# Nanobody design against a Bacteroidota polymerase nucleotidyl transferase domain

The target is a polymerase nucleotidyl transferase domain-containing protein from unclassified Bacteroidota, possibly just one domain of it.

Target sequence: MERINKIVILKEIKEQMKKILGENIQDVILFGSYVNGNAHKYSDYDILVVLKNDYDWKLEKEISEICYSIDLKYDIFTDTHLISQNQIKNSIKGKDPLFINALKNGYYV

Starting nanobody (VHH): QVQLVETGGGLVQPGGSLRLSCTASGFTFSAYKMTWYRQAPGKQRELVAVILTLGGRTNYTDSVRGRFTISRDNTKNMVYLQMNSLKPEDTAVYYCNVNDGDSWGQGTQVTVSS

Computed backbone of the complex, before any changes:
Amino acid sequence: MERINKIVILKEIKEQMKKILGENIQDVILFGSYVNGNAHKYSDYDILVVLKNDYDWKLEKEISEICYSIDLKYDIFTDTHLISQNQIKNSIKGKDPLFINALKNGYYV
Amino acid sequence: QVQLVETGGGLVQPGGSLRLSCTASGFTFSAYKMTWYRQAPGKQRELVAVILTLGGRTNYTDSVRGRFTISRDNTKNMVYLQMNSLKPEDTAVYYCNVNDGDSWGQGTQVTVSS
Repeated sequence: MERINKIVILKEIKEQMKKILGENIQDVILFGSYVNGNAHKYSDYDILVVLKNDYDWKLEKEISEICYSIDLKYDIFTDTHLISQNQIKNSIKGKDPLFINALKNGYYV
Repeated sequence: QVQLVETGGGLVQPGGSLRLSCTASGFTFSAYKMTWYRQAPGKQRELVAVILTLGGRTNYTDSVRGRFTISRDNTKNMVYLQMNSLKPEDTAVYYCNVNDGDSWGQGTQVTVSS
């Protein structure tokens, strides 16, 4: 039941982000572990959005607002991260274990 | 290696204020959500506040909402907890944590008593 709800929520997140980003979205990836997350009030979704192009703080804010609206709608708490293809290849962020693990082991929507 | 150092605790009267600080190193600070937890003697560690990476969104456990404020400074690798209108039930050791991980500092003691 909860796994089905997560997939529906992830698809809605991807759809709303596409309205802003269009073809700039490469992937939306669910990752992380819920082994400790039993607090009813704070459903924790670790999400990575991979973008084809670099982005700025304005786009980060817009995506954050989408995530906040989804959190309110479903009474959950999503932790969404952004990374560009350039950052994956050429930045310290792309070498961080969080992003490496999400890209390698995450669930692609 | 992840290192977390909490400071700013102390003894304060009910209704008082404290500001806790956490210095973090050993990871890309801006990439991770940060949390404050607290643990009173004989109790389980409980979540107090969380601040996300994207957009700086925050959330709080109900007992501190409106009294505590979590914030971060990504340029200094610091996370803060501003604690106002303190009550005796806020007495605990306060810990910061990165991405709900297994690395913990020593914490900082907050004692609220008259």

Residues are numbered sequentially along each chain, without an antibody scheme. The target's site combines a strand (Phe77 to Leu82), a helical stretch (Glu60 to Asp71), the area around Asp96, Leu98 and Phe99, and a loop carrying Asp44. The nanobody meets it mainly through CDR1 and CDR2.

Nothing here has been measured: all structures and binding outcomes are computed predictions. Each round mutates the incumbent, the best design so far, and is compared with it.

## Round 1: A31I+N59K

In the binder's CDR1, Ala31 touches the target's Phe99 and forms a backbone hydrogen bond to His81. In CDR2, Asn59 lies against the target's Tyr42 and Phe77.

The A31I+N59K variant shows much better predicted binding and becomes the incumbent. Ile31 keeps alanine's contacts and adds the target's Asp96, while Lys59 stays on Phe77 and hydrogen-bonds to the Tyr42 backbone. The larger hydrophobic side chain plausibly covers the Phe99 area better, though either mutation could be responsible.

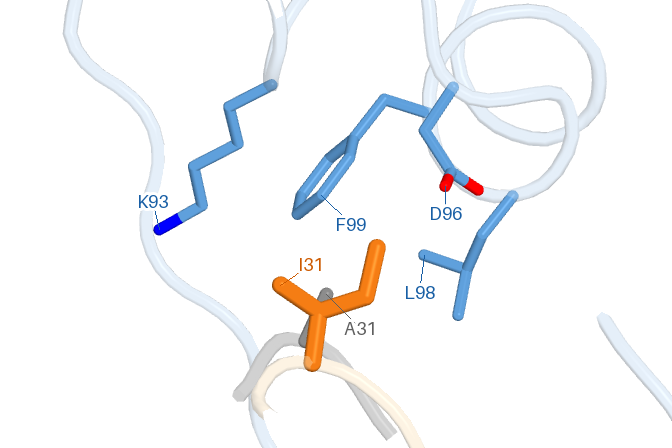
A31I beside the target's Lys93, Asp96, Leu98 and Phe99, with the old side chain gray, the new one orange and target residues blue. Here and below, any dashes link polar atoms that lie close in one sampled model; some don't hold up in repeat predictions, and the text doesn't count them.

## Round 2: G55A+G101S

The binder's Gly55, in CDR2, grazes the target's Ser64. Gly101, in CDR3, has no lasting contact.

With G55A+G101S, the binder is predicted to bind more readily, and both mutations carry forward. Ala55 only brushes the target's Glu60, Lys61 and Ser64, and Ser101 stays clear. The contacts explain little, although replacing glycines may steady the loops.

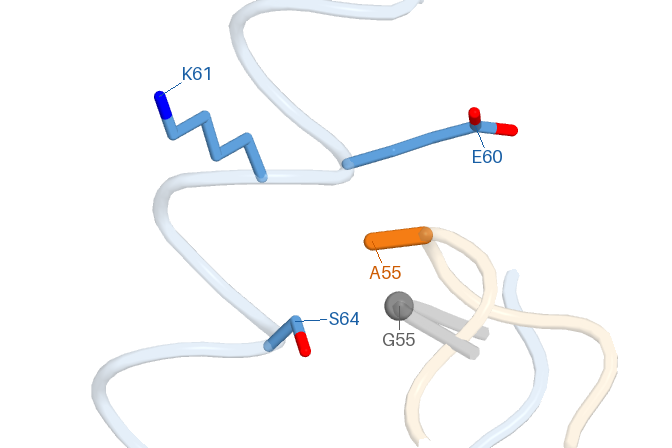
G55A with the target's Glu60, Lys61 and Ser64.

## Round 3: T28Y+L54S

The binder's Thr28, in CDR1, hydrogen-bonds to the target's Asp96. Leu54, in CDR2, nestles between helix and strand against the target's Glu60, Ile63, Ser64, Thr80 and Leu82.

On this prediction, T28Y+L54S would make binding much weaker, so the incumbent stays. Tyr28 trades the hydrogen bond for contact with the target's Lys93, and Ser54 merely skims Asp79. A small polar residue probably leaves leucine's partly hydrophobic pocket empty, but the lost hydrogen bond may also count.

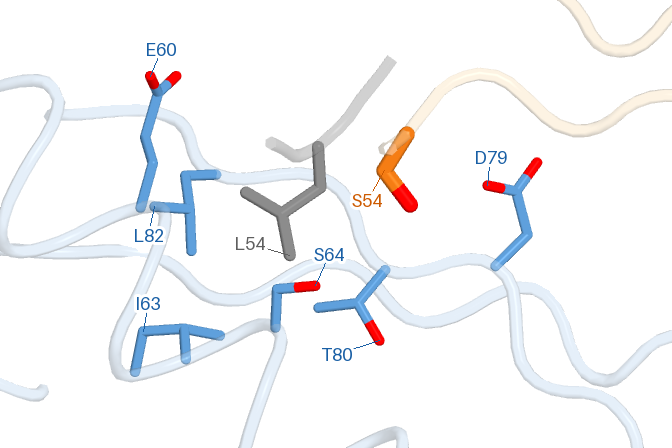
L54S with the target's Glu60, Ile63, Ser64, Asp79, Thr80 and Leu82.

## Round 4: I31S

The side chain of the binder's Ile31 rests on the target's Asp96 and Phe99.

The modelled effect of I31S is a large drop in binding, and it is discarded. Ser31 is left with just a backbone hydrogen bond to the target's His81. This single mutation suggests that nonpolar bulk matters here, and that isoleucine contributed to the gain in round 1.

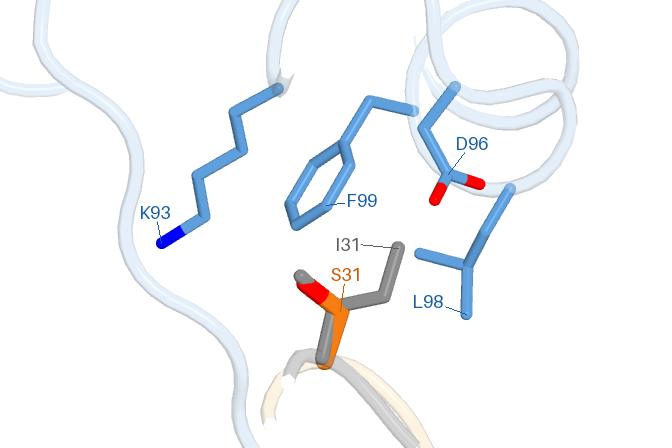
I31S with the target's Lys93, Asp96, Leu98 and Phe99.

## Round 5: S30P+L54P

The binder's Ser30, in CDR1, has no stable partner, while Leu54 occupies the pocket by the target's Ile63 and Leu82.

The S30P+L54P variant shows far poorer predicted binding and is dropped. It has no reliable placement on the target, so new contacts cannot be read. Proline restricts the backbone and lacks leucine's reach, so distortion of either loop or an emptied pocket could be the cause.

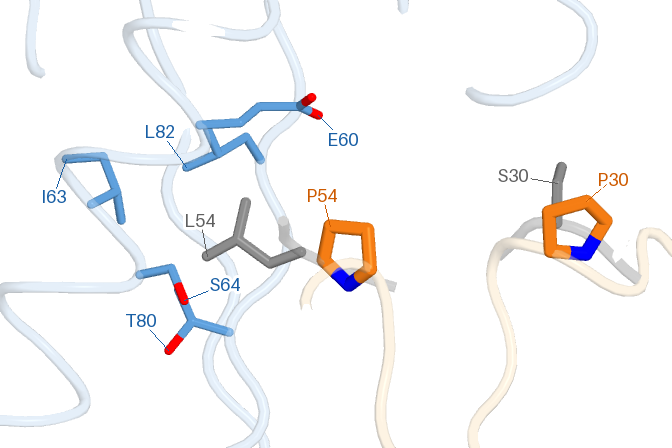
S30P+L54P, with the target's Glu60, Ile63, Ser64, Thr80 and Leu82.

## Round 6: L52F+R57N

In the binder's CDR2, Leu52 lies over the target's Phe77 and Asp79. Arg57 leans on the target's Tyr68 and forms a salt bridge with Asp71.

With L52F+R57N, the binder is expected to bind less readily, and the incumbent stands. Phe52 keeps leucine's partners and adds the target's Asp44, but the binder's Val50 loses Phe77. Asn57, short and neutral, hardly reaches the helix. The missing salt bridge is a likely cost, although phenylalanine's bulk may share the blame.

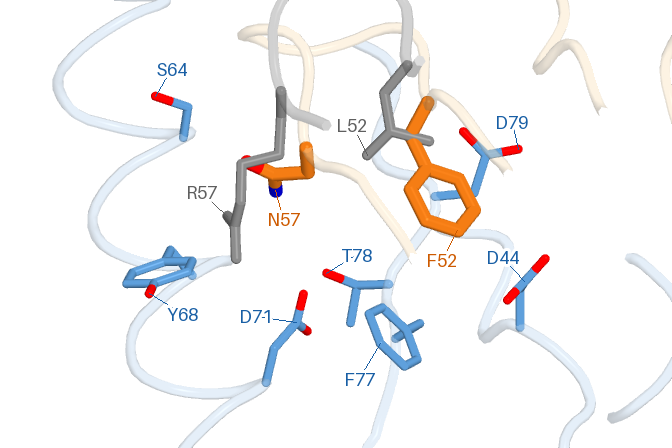
L52F+R57N with the target's Asp44, Tyr68, Asp71, Phe77 and Asp79.

## Round 7: Y32N+K59W

The binder's Tyr32, in CDR1, hydrogen-bonds to the target's Asp96 and presses against both it and Leu98. Lys59 lies along the target's Phe77.

On this prediction, Y32N+K59W would weaken binding greatly, and neither mutation is kept. The modelled pose is too uncertain to assign contacts. Asparagine lacks tyrosine's ring and length, and tryptophan puts neutral bulk in place of a flexible cation; either could upset the fit.

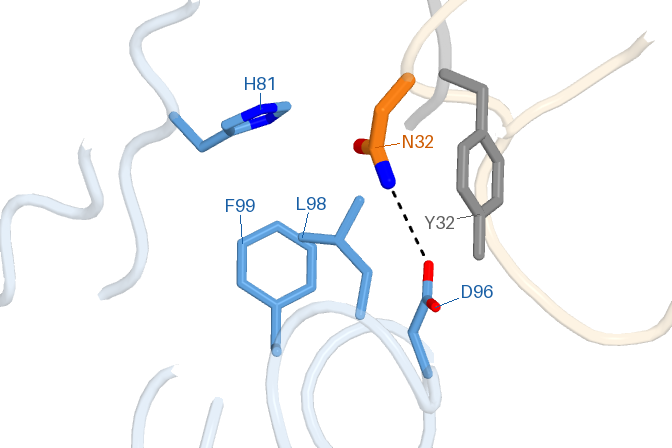
Y32N with the target's His81, Asp96, Leu98 and Phe99.

## Round 8: L54F+D100Q

The binder's Leu54 sits between the target's helix and strand. Asp100, in CDR3, is close to another negative charge, the target's Asp44.

Relative to the incumbent, L54F+D100Q sharply reduces predicted binding and is set aside. Gln100 removes the like-charge pairing, and the binder's Lys33 gains a salt bridge to the target's Asp46. However, Phe54 touches only the target's Glu60, Ser64 and Thr80, losing Ile63 and Leu82. The flat ring seems unable to enter as deeply as leucine, which may mask any benefit from glutamine.

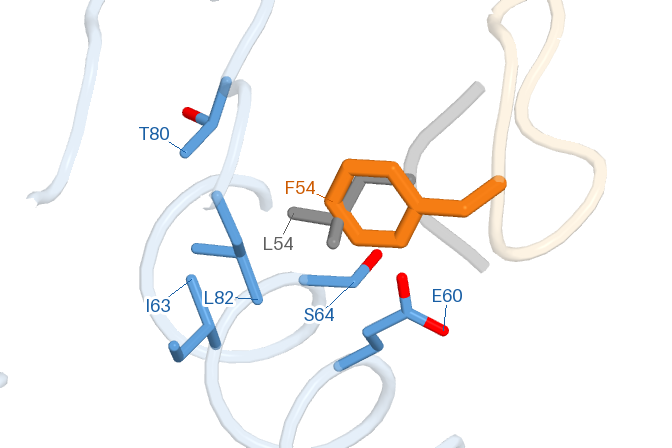
L54F with the target's Glu60, Ile63, Ser64, Thr80 and Leu82.

## Round 9: T53P

The binder's Thr53, in CDR2, makes only glancing contact with the target's His81.

The T53P variant shows better predicted binding and takes over as incumbent. Pro53 lightly touches the target's Asp79 and His81, and the binder's Ile31 now also reaches Lys93. With so little direct contact, proline may work by holding the loop in a shape that presents the neighboring Leu52 and Leu54 well.

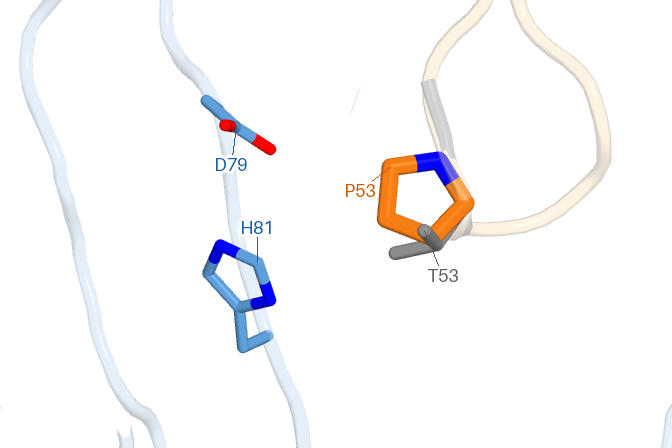
T53P with the target's Asp79 and His81.

## Round 10: L54Y+A55Y

The binder's Leu54 fills its pocket, and Ala55 skirts the target's Glu60, Lys61 and Ser64.

With L54Y+A55Y, the binder is predicted to bind far less readily, so the incumbent remains. Tyr54 leaves the pocket to lie against and hydrogen-bond with the target's His81, while Tyr55 meets Ser64. The binder's Ile31 loses its own bond to His81 and its Lys93 contact. Two large rings probably do not fit this turn, and their new contacts appear not to replace leucine's.

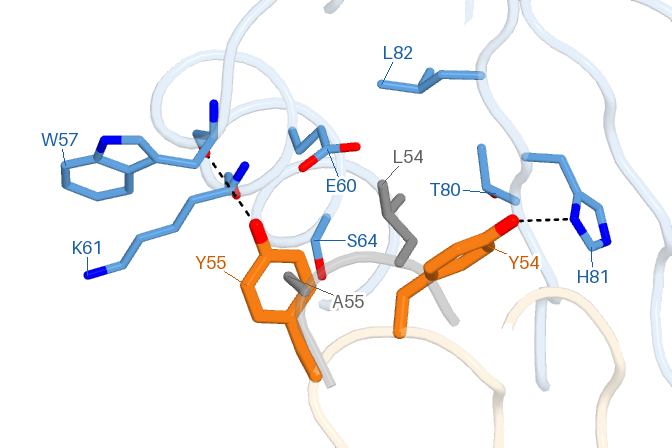
L54Y+A55Y with the target's Trp57, Glu60, Ser64, His81 and Leu82.

## Round 11: Y32L

The binder's Tyr32 offers a hydroxyl to the target's Asp96 and a ring to Asp96 and Leu98.

On this prediction, Y32L would make binding much weaker, and it is not adopted. Leu32 cannot form the side-chain hydrogen bond and scarcely meets the target's Leu98; the binder's Ile31 also loses Lys93. Hydrophobicity alone seems insufficient where tyrosine supplies both a broad surface and a polar tip.

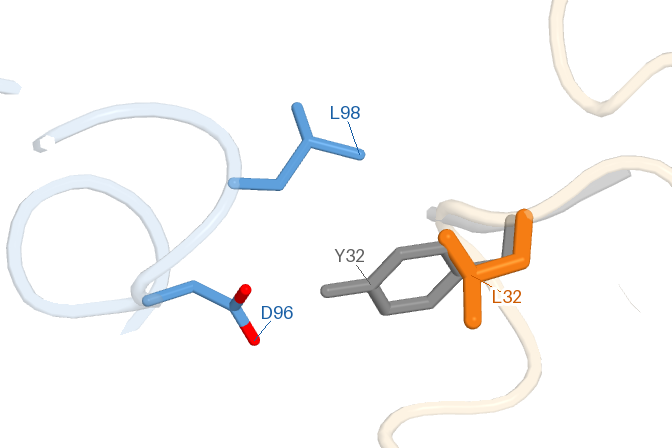
Y32L with the target's Asp96 and Leu98.

## Round 12: R57Q+K59R

The binder's Arg57 pairs with the target's Asp71 and lies across Tyr68 and Phe77. Lys59 also touches Phe77.

What R57Q+K59R does to modelled binding is reduce it, leaving the incumbent in place. Gln57 keeps the target's Tyr68 and hydrogen-bonds to the Ser64 backbone. Arg59 takes over the Asp71 salt bridge and contacts both aromatics, while the binder's Lys33 loses the target's Asp79. Retaining the bridge is apparently not enough; its position, or the loss of a positive charge near an acidic surface, may matter.

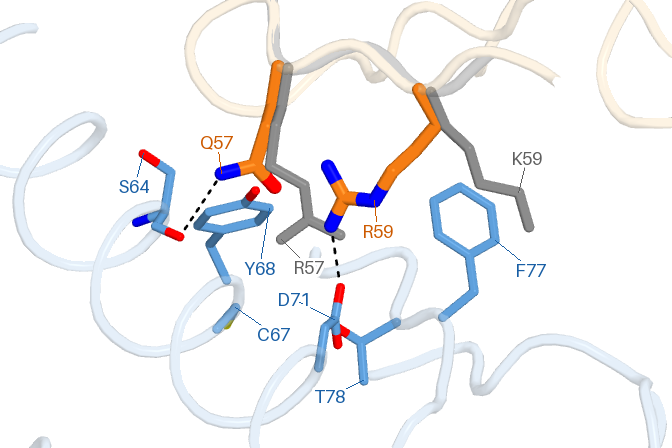
R57Q+K59R with the target's Ser64, Tyr68, Asp71 and Phe77.

## Round 13: Y32R+K33N

In the binder's CDR1, Tyr32 engages the target's Asp96 and Leu98, and Lys33 forms a salt bridge with Asp44 while touching Asp79.

The Y32R+K33N variant shows much poorer predicted binding and goes no further. Arg32 forms a salt bridge with the target's Asp96 and keeps Leu98. Asn33 hydrogen-bonds to the target's Tyr42 and Asp79, and more binder residues gather on Tyr42. Yet the Asp44 bridge disappears, as do the hydrogen bonds from the binder's Thr28 and Ile31. CDR1 has probably shifted into a less suitable arrangement despite its new contacts.

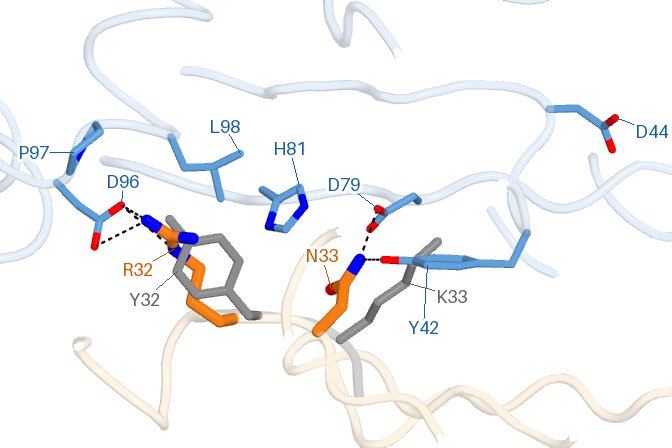
Y32R+K33N with the target's Tyr42, Asp44, Asp79, Asp96 and Leu98.

## Round 14: I31L

The binder's Ile31 contacts the target's Lys93, Asp96 and Phe99, and its backbone hydrogen-bonds to His81.

With I31L, the binder is predicted to bind about as before, and the incumbent keeps isoleucine. Leu31 preserves the side-chain contacts, though not the backbone bond. Taken with I31S, this suggests that hydrophobic size matters more here than exact branching.

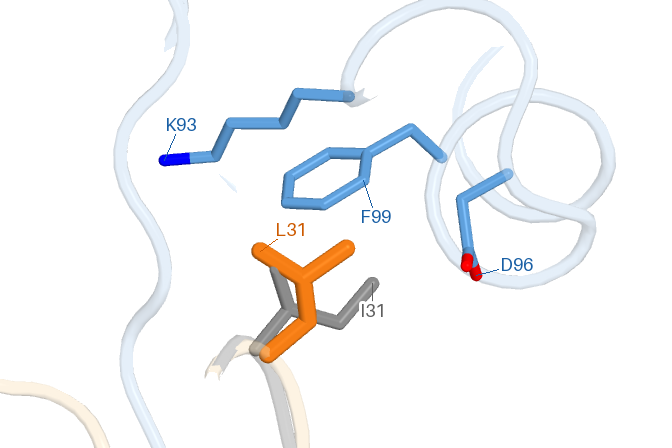
I31L with the target's Lys93, Asp96 and Phe99.

## Round 15: L52D+K59N

The binder's Leu52 covers the target's Phe77 and Asp79, and Lys59 flanks Phe77.

On this prediction, L52D+K59N would make binding far weaker, so the incumbent is unchanged. No dependable pose emerges. Asp52 would put a negative charge beside the target's Asp79 and remove nonpolar cover from Phe77. That is the likelier cause, since the starting design has a modelled interface with Asn59, but the two are not tested separately.

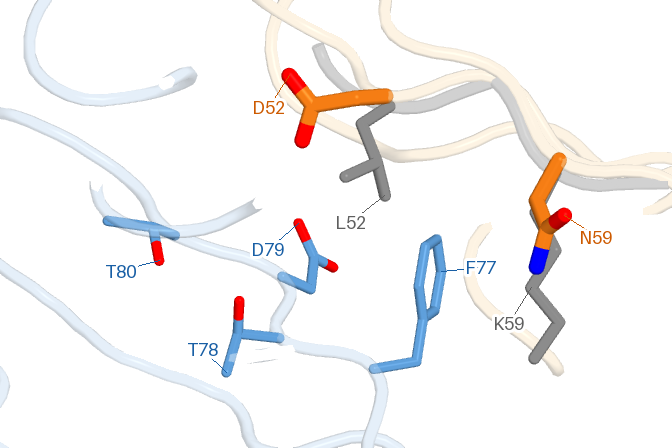
L52D+K59N laid onto the earlier design's pose, with the target's Phe77, Thr78, Asp79 and Thr80.

## Round 16: A55T

The binder's Ala55 just brushes the target's helix at Glu60, Lys61 and Ser64.

Relative to the incumbent, A55T reduces predicted binding and is not kept. Thr55 presses on the target's Ser64, and the binder's Lys59 gains a salt bridge to Asp44, but Leu54 loses the target's Ile63 and Ser64. The branched side chain may prop the loop away from the helix, loosening leucine's fit.

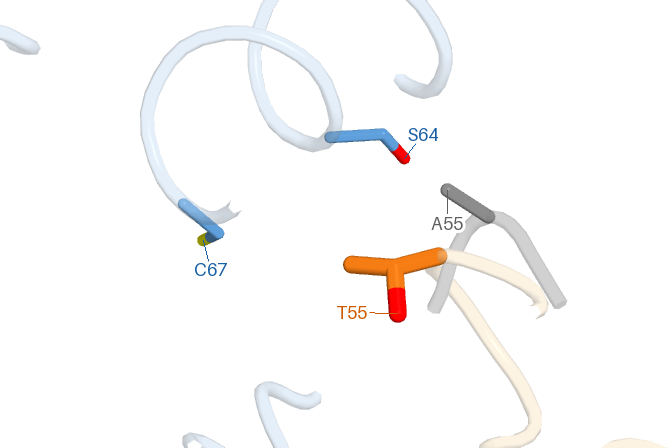
A55T with the target's Ser64 and Cys67, the old binder laid onto the new pose.

## Best design and what the target favors

The best design overall comes from round 9 and carries A31I+T53P+G55A+N59K+G101S. Its modelled interface is confident, and its predicted binding is far better than the starting nanobody's.

Final sequence: QVQLVETGGGLVQPGGSLRLSCTASGFTFSIYKMTWYRQAPGKQRELVAVILPLAGRTKYTDSVRGRFTISRDNTKNMVYLQMNSLKPEDTAVYYCNVNDSDSWGQGTQVTVSS

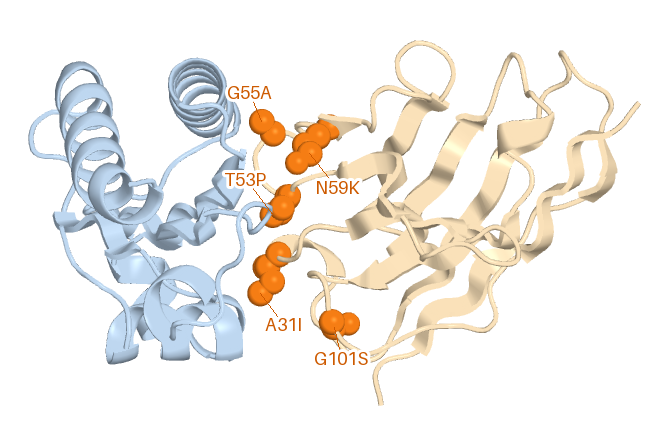
The final complex, with the target pale blue, the binder pale orange and side chains that differ from the start as orange spheres.

In the binder's CDR1, the predictions favor isoleucine or leucine at 31 against the target's Phe99, and tyrosine at 32 for Asp96 and Leu98. Single mutations support both choices. The binder's Thr28 and Lys33 provide polar links to the target's Asp96 and Asp44.

In CDR2, they favor leucine at 54 between the target's helix and strand, flanked by proline at 53 and a small residue at 55. The binder's Val50, Leu52 and Lys59 surround the target's Phe77, and Arg57 spans Tyr68 and Asp71. The evidence for 28, 33, 52, 54, 57 and 59 comes only from paired mutations, and 50 is never varied.

The predictions argue against serine at binder position 31, replacing Tyr32 or Leu54, enlarging 55, placing an acid at 52, and removing the positive charges at 33 or 57. Extra contacts do not appear to compensate when they displace these anchors.